The target is a lipocalin-like domain-containing protein from Pontibacter.

Target sequence: MNRRELYSLLFALLTLTIFSSCGKDDPKPVTKTDLLVANEWRGDQVTVNGIDVSNRPEVTGQIGQIKTVRLKFNRDGTYTAKYMTNMGEQTQNGNWSFNQDETKMTFELYGEVEVKTLTENNLDLTSKIPFQGVLFNAEIKFVK

Starting minibinder sequence: SIMEKIKKELRNTIFDLLVLVAKFVKQGLLSPEKAEQFKERLIAINEKVKRPDFNDKDVKEARKKLKKAGKEIKKEAKKNKKKMQ

Backbone model:
């Protein structure tokens, strides 16, 4: 097996990136979209099968140090991701959408991820990646 | 801290072995059943590493288990490579 295919699986999770901004309104009954767009999210941790891989070159080469990652979602279906690499701050924009029951998010170019946790303070996104008969559980955790 | 550096080393070793297991499954050198067994062992070691009370004795045990797991993964793959003839 080549390491690039495993990195491609990790890369797919790590490249959940998309485009642009929103405004603020008075609160109504809180929806998952309300929670998602309310605040900028700060990266906290990346795991594979519960193993913290946040500082692995495979992760840091793509998005820098996870704690420098900032993710802002907008109601118009766009988002902005910012992260610090050794080349300086990078900004990526993209599109997002929820599925019907808001248990999954789709990124048009990168596919679907599960929303494991979405509260006022926590956003955890997971993907189950079957690879040659072995299931890998990748997770990226954000905090408000 | 010295313990946090040791934990990083252990996590890196565990993940490298998971990658090796996946590589061997792709090459047909490990069955999915054997791969799952190795994966479960590696995950169990990581659960101990995550414990706040993980100590120097636990470090020695984890290093020993990881060395043994690595040898067994490679031995199983070598055995199955010969059978592919």
């Amino acid at each position: 097996m080549n390491r690039r295919e495993l990195y491609s699986l990790l890369f797919a999770l790590l490249t959940l990136t998309i485009f642009s901004s929103c405004g603020k309104d008075d609160p109504k009954p809180v929806t998952k979209t309300d929670l998602l767009v309310a605040n900028e999210w700060r990266g906290d941790q990346v795991t594979v099968n519960g193993i913290d891989v946040s500082n692995r070159p495979e992760v840091t080469g793509q998005i820098g140090q996870i704690k420098t990652v900032r993710l802002k979602f907008n109601r118009d279906g766009t988002y902005t991701a910012k992260y610090m690499t050794n080349m300086g701050e990078q900004t990526q924009n993209g599109n997002w959408s929820f599925n019907q029951d808001e248990t999954k998010m789709t990124f048009e170019l990168y596919g679907e991820v599960e929303v494991k946790t979405l509260t006022e303070n926590n956003l955890d996104l997971t993907s189950k990646i079957p690879f040659q008969g072995v299931l890998f559980n990748a997770e990226i955790k954000f905090v408000k | 801290s010295i313990m946090e550096k040791i934990k990083k080393e252990l996590r890196n070793t565990i993940f490298d072995l998971l990658v090796l297991v996946a590589k061997f499954v792709k090459q047909g050198l490990l069955s999915p059943e054997k791969a799952e067994q190795f994966k479960e062992r590696l995950i169990a070691i990581n659960e101990k590493v995550k414990r706040p009370d993980f100590n120097d004795k636990d470090v020695k045990e984890a290093r020993k288990k990881l060395k043994k797991a690595g040898k067994e993964i490679k031995k199983e793959a070598k055995k199955n490579k010969k059978k592919m003839q």

All structures here are modeled, and the effects on binding are computed estimates that no experiment has tested.

Q: Should the P32A variant be considered a downgrade from the starting design?

A: No, it is predicted to be essentially a lateral move. The binder's P32, in helix 2, has no lasting contact with the target. Alanine there rests against G133 in a target loop, but this small addition brings no clear benefit. The starting design remains the best design so far.

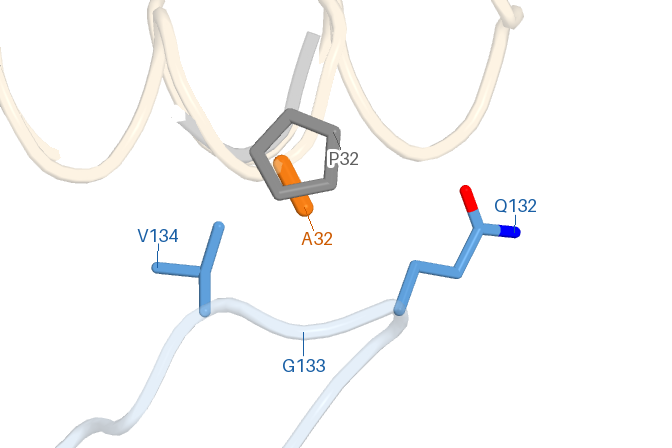
P32A near the target's Q132, G133 and V134, with the old side chain in gray, the new one in orange and target residues in blue. In every panel, a dashed line is a polar contact in that particular model; only those that persist from model to model count as bonds in the text.

Q: How would you classify the effect of A22K on affinity: enhancing, neutral or detrimental?

A: Enhancing, by prediction. In binder helix 1, A22 sits against the target's F131 and F136, and lysine keeps both partners. Nearby, the binder's V25 and K26 gain contact with F131, and K26 trades its packing against the target's Q132 for a hydrogen bond from its own backbone. Lysine may suit this aromatic patch because its long hydrocarbon stem can lie along the rings while its charged tip stays in water. A22K is carried forward.

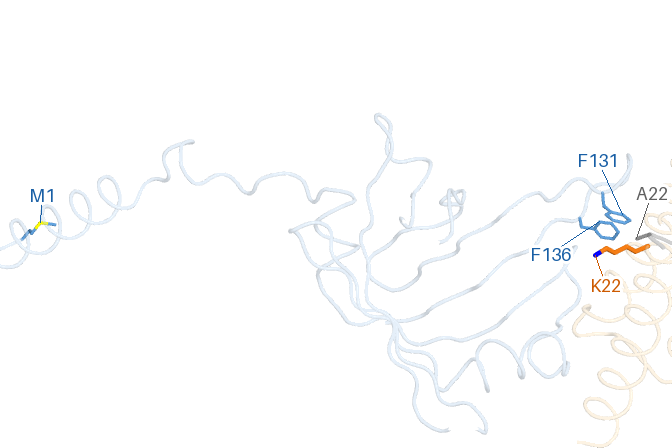
A22K with the target's M1, F131 and F136.

Q: I'm worried F15Y might wreck binding. Should I be?

A: No, it is expected to enhance it. F15, in binder helix 1, nestles among the target's V48, V53 and R56. Tyrosine holds all three and also reaches I51. Elsewhere, the binder's N12 now uses its side chain to hydrogen bond with R56, and its E36 meets the target's V134. No hydrogen bond appears for the new hydroxyl, so the gain may come from a better seated ring and the adjustments around it. F15Y joins A22K in the best design so far.

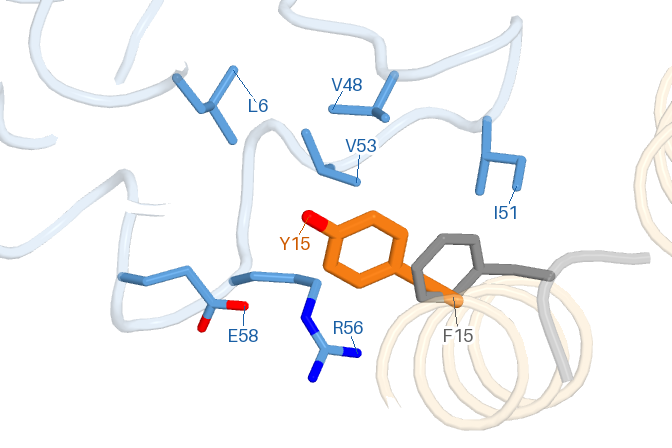
F15Y among the target's V48, I51, V53, R56 and E58.

Q: Would N12D be a step down from the best design so far?

A: No, the predicted binding is about the same. The hydrogen bond from N12, in binder helix 1, to the target's R56 becomes a salt bridge. The binder's D16 already pairs with that arginine, so a second negative charge may have little to add. N12 stays.

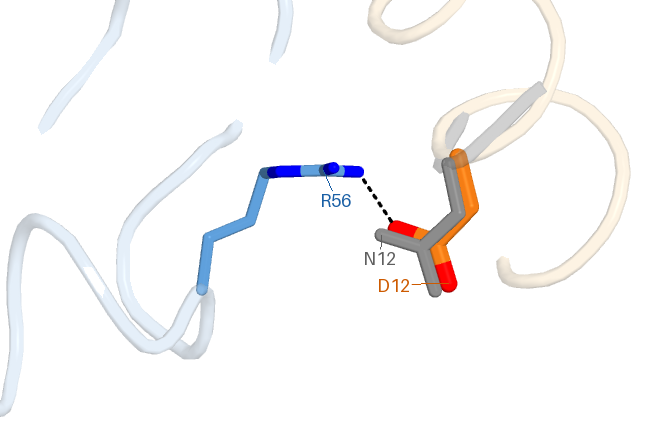
N12D beside the target's R56.

Q: Are R11Y and K22N together enhancing, neutral or detrimental?

A: Strongly detrimental to predicted affinity. Both lie in binder helix 1. R11 only grazes the target's I51 and D52, while tyrosine settles against D52. K22 lies against the target's N2, F131 and F136, whereas the shorter, polar asparagine keeps only F136 and adds V134.

The binder shifts on the target. It picks up a few contacts, including its K8 with the target's N55, but its Y15, L18 and V25 lose the target's I51, F136 and F131, respectively. Disrupted hydrophobic packing is a plausible cause, though neither edit can be blamed individually. Both are dropped.

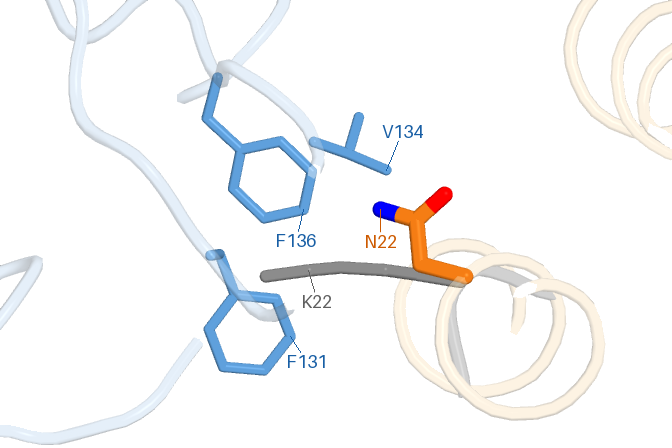
K22N near the target's F131, V134 and F136, with the old binder laid onto the new pose.

Q: Should I worry that Y15W with L18H might spoil binding?

A: Yes, binding is predicted to worsen greatly. In binder helix 1, tryptophan retains all four of Y15's target partners and adds a hydrogen bond to E58. Histidine at 18 gives up leucine's contact with the target's F136, instead touching I51 and hydrogen bonding to N49. New hydrogen bonds thus do not guarantee a better design. The bulkier ring or the polar replacement for leucine could be responsible, and neither is kept.

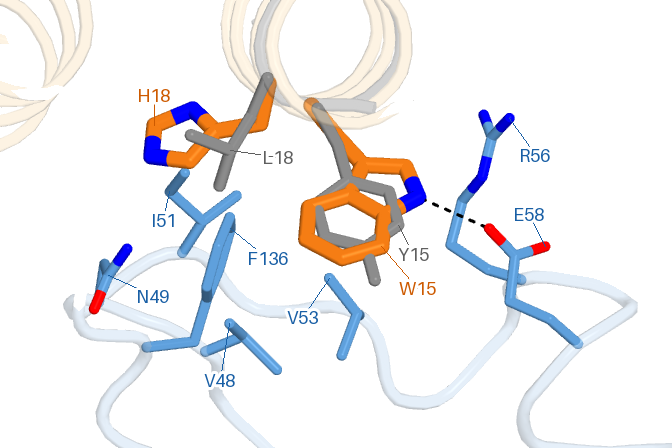
Y15W and L18H with the target's V48, N49, I51, V53, R56, E58 and F136.

Q: Does the variant with R11Y and A35G count as a downgrade?

A: Yes, a large predicted downgrade. Beforehand, the binder's R11 just brushes the target's I51 and D52, and A35, in binder helix 2, just brushes V134. The variant cannot be placed reliably on the target, so there are no new contacts to interpret. Glycine can destabilize a helix, and R11Y has now appeared in two poor variants, but neither is tested alone. Both edits are set aside.

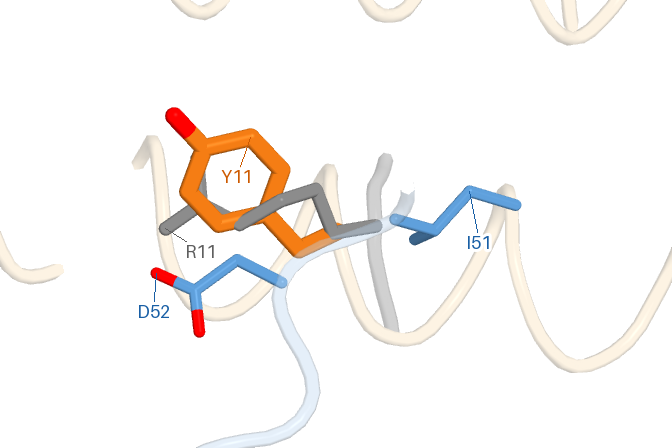
R11Y near the target's I51 and D52.

Q: Which describes the effect of K22V on affinity: enhancing, neutral or detrimental?

A: Detrimental, and by a wide margin in the prediction. Valine still touches the target's F131 and F136 but no longer reaches N2. The binder's V25 comes away from both F131 and V134, and its E36 loses its packing against V134. A new contact between the binder's R11 and the target's D52 does not compensate. A short, branched side chain seems unable to support the surrounding contacts as lysine does. K22 stays.

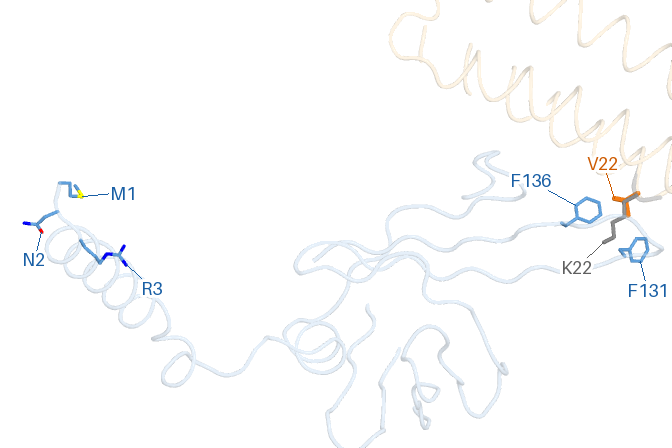
K22V with the target's M1, N2, R3, F131 and F136.

Q: I'm concerned that E36Q could harm binding. Is that justified?

A: Yes, binding is predicted to weaken. E36, in binder helix 2, leans on the target's V134 and hydrogen bonds to the backbone of L135. Glutamine makes only glancing contact with either. The binder's Y15, V25 and P32 also lose the target's I51, V134 and G133, respectively. Since the two side chains are nearly the same shape, the charged carboxylate probably matters, being a stronger acceptor for a backbone NH. E36 is retained.

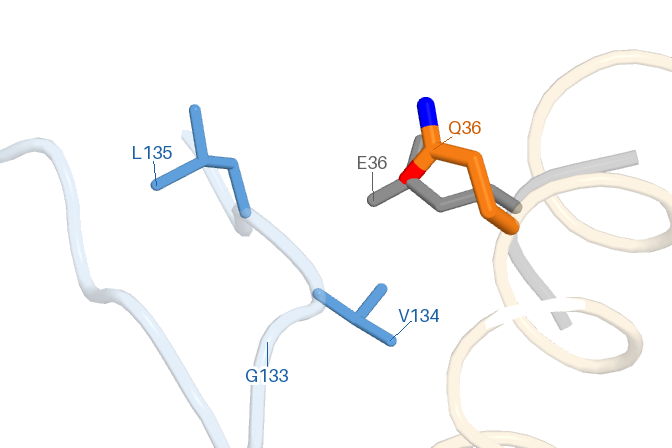
E36Q beside the target's G133, V134 and L135.

Q: Should I43A be regarded as a downgrade from the best design so far?

A: Yes, it is predicted to be a severe one. I43, in binder helix 2, rests on the target's loop residue N49, and alanine keeps no consistent contact. The binder's L18 now meets N49, but its Y15 loses the target's I51 and its E36 loses packing against V134. Isoleucine's bulk may help position the binder beyond this one contact. I43 stays.

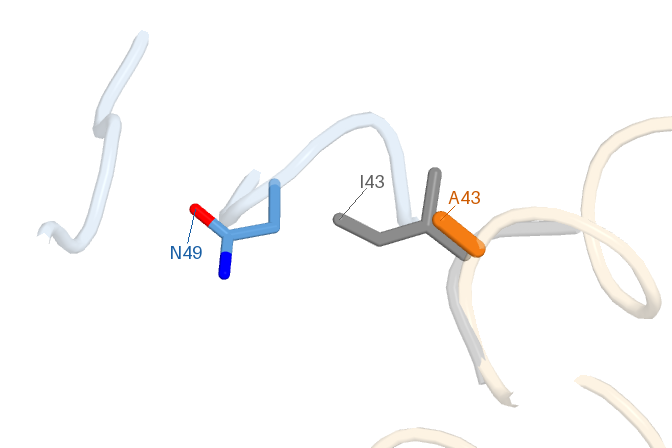
I43A near the target's N49.

Q: How would you classify Y15L combined with D16S: enhancing, neutral or detrimental?

A: Heavily detrimental, as modeled. These edits to binder helix 1 remove both the ring that fits among the target's V48, I51, V53 and R56 and the salt bridge to R56. No trustworthy bound arrangement emerges. Losing two neighboring holds on the same target loop could explain this, though their separate costs are unknown. Neither edit is kept.

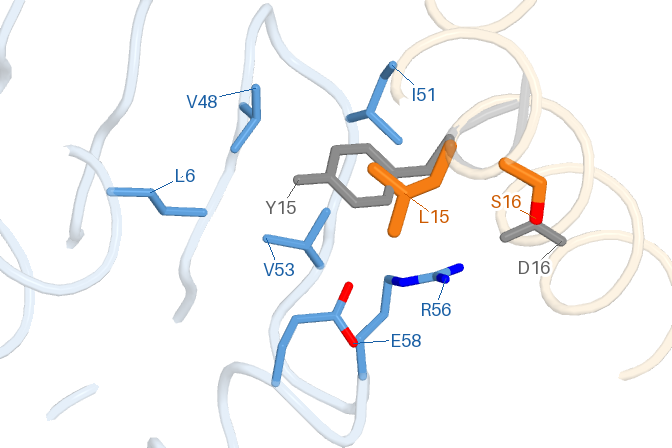
Y15L and D16S near the target's V48, I51, V53 and R56, with the variant laid onto the earlier design's pose.

Q: Might K26R wreck binding?

A: No, it seems to leave predicted binding alone. Arginine at this helix 1 position keeps lysine's contact with the target's F131, although the hydrogen bond from the binder's backbone to the target's Q132 is gone. Both side chains are long and positive, which may make them similarly suited to lying against the ring. With no clear gain, K26 remains.

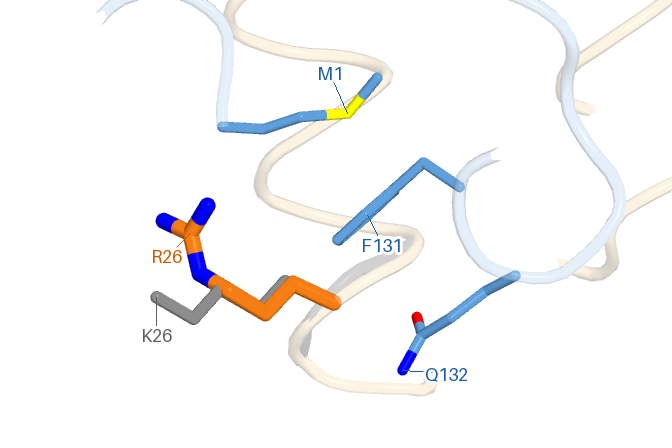
K26R with the target's M1, F131 and Q132.

Q: Is the variant with A35T and E36Y a step backward?

A: Yes, the prediction is far worse. In binder helix 2, A35 lightly touches the target's V134, while E36 contacts V134 and bonds to the L135 backbone. The variant has no dependable modeled position on the target. Losing the carboxylate fits the E36Q result, but tyrosine's bulk or threonine's weaker preference for helices could also contribute. Both edits are discarded.

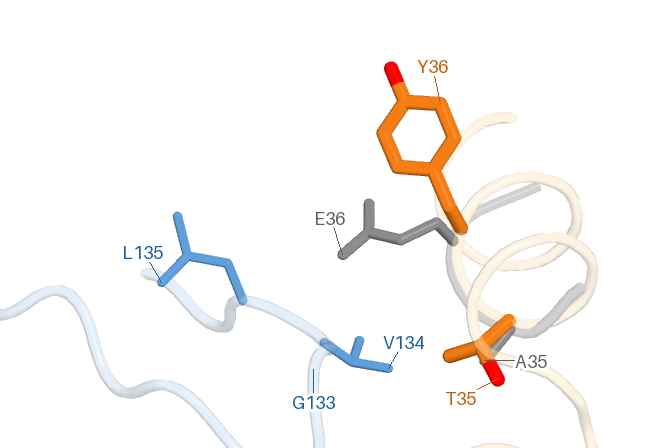
E36Y and A35T near the target's G133, V134 and L135, with the variant laid onto the earlier design's pose.

Q: Is E36R enhancing, neutral or detrimental for affinity?

A: It is predicted to be very detrimental. Arginine only skims the target's G133 and V134, and the hydrogen bond to L135 disappears. The binder's V25 and P32 lose the target's V134 and G133, and K26 loses its backbone bond to Q132, although L18 gains the target's N49. Arginine donates hydrogen bonds, so it is unlikely to replace glutamate as an acceptor. E36 stays.

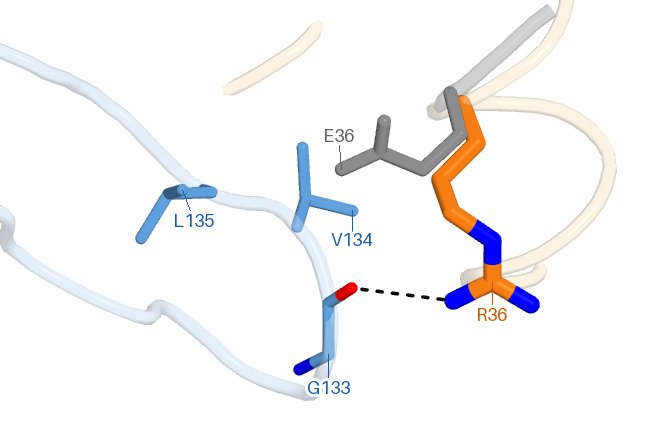
E36R beside the target's G133, V134 and L135.

Q: I'm uneasy about what K22L might do to binding. Should I be?

A: Yes, binding is expected to become much weaker. Like valine, leucine keeps the target's F131 and F136 but misses N2. The binder's Y15 loses the target's I51, V25 loses F131, and K26 loses its backbone bond to Q132. Hydrophobicity alone appears insufficient here. Lysine's reach, flexibility or positive charge may be what sets it apart from every other residue tried at 22, and it is retained.

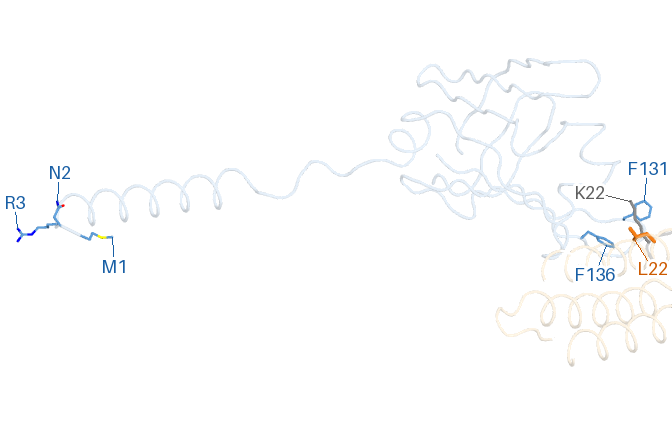
K22L with the target's M1, N2, R3, F131 and F136.

Q: Should V19L with P32A be considered a downgrade from the best design so far?

A: No, it is a predicted upgrade. V19, in binder helix 1, has no persistent target contact, and leucine just reaches the target's R56 and E58. At binder position 32, proline and alanine both touch the target's G133. These small changes do not readily explain the gain. P32A alone was neutral, but in the starting design, so the credit cannot go to V19L with certainty. Both edits are carried forward.

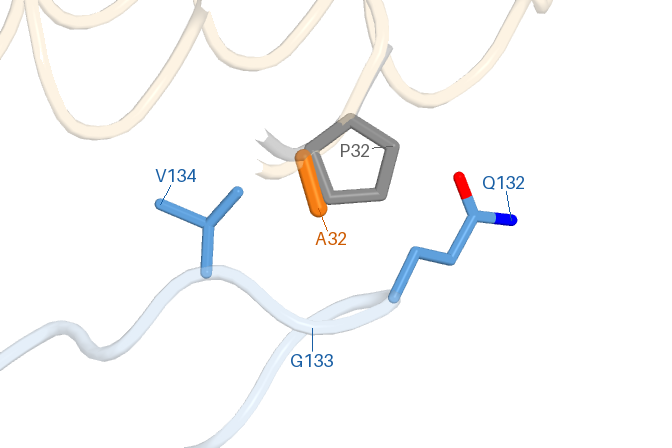
P32A with the target's Q132, G133 and V134.

This variant is the best design overall. It carries F15Y, V19L, A22K and P32A, has a confidently modeled interface, and is predicted to bind far better than the starting design.

Final sequence: SIMEKIKKELRNTIYDLLLLVKKFVKQGLLSAEKAEQFKERLIAINEKVKRPDFNDKDVKEARKKLKKAGKEIKKEAKKNKKKMQ

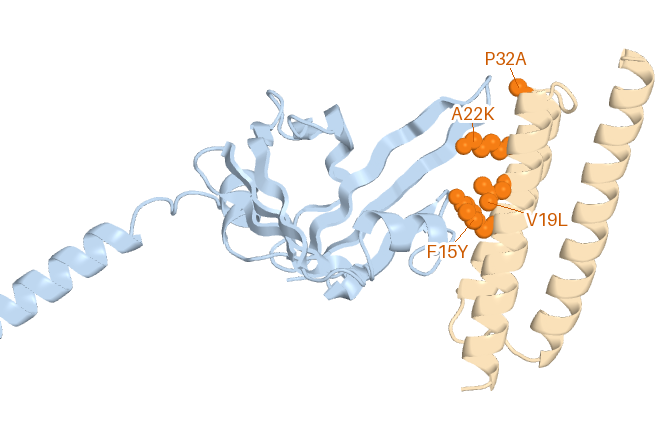
The whole final complex, with the target in pale blue, the binder in pale orange and side chains that differ from the start as orange spheres.

The predictions favor a binder that holds two patches of this target. At the first, from V48 to R56, they favor tyrosine at binder position 15, flanked by I14 against the target's I51. The target's R56 takes a salt bridge from the binder's D16 and a hydrogen bond from N12, where aspartate does about as well. From helix 2, the bulky I43 covers the target's N49, while N46 bonds to the G50 backbone.

At the second patch, F131 to F136, the predictions favor lysine at binder position 22 against the two phenylalanines, with hydrophobic L18 and V25 alongside and either lysine or arginine at 26. Glutamate is preferred at 36, where it joins the binder's K39 in bonding to the target's L135 backbone. Leucine at 19 and alanine at 32 are favored as a pair.

The predictions argue against valine or leucine at 22, neutralizing or reversing the charge at 36, and shrinking 43 to alanine. The poorly performing pairs of edits also counsel caution at 11, 15, 16, 18 and 35, without isolating a cause. Overall, they favor side chains that preserve their neighbors' packing across both patches over those that simply add a hydrogen bond or salt bridge.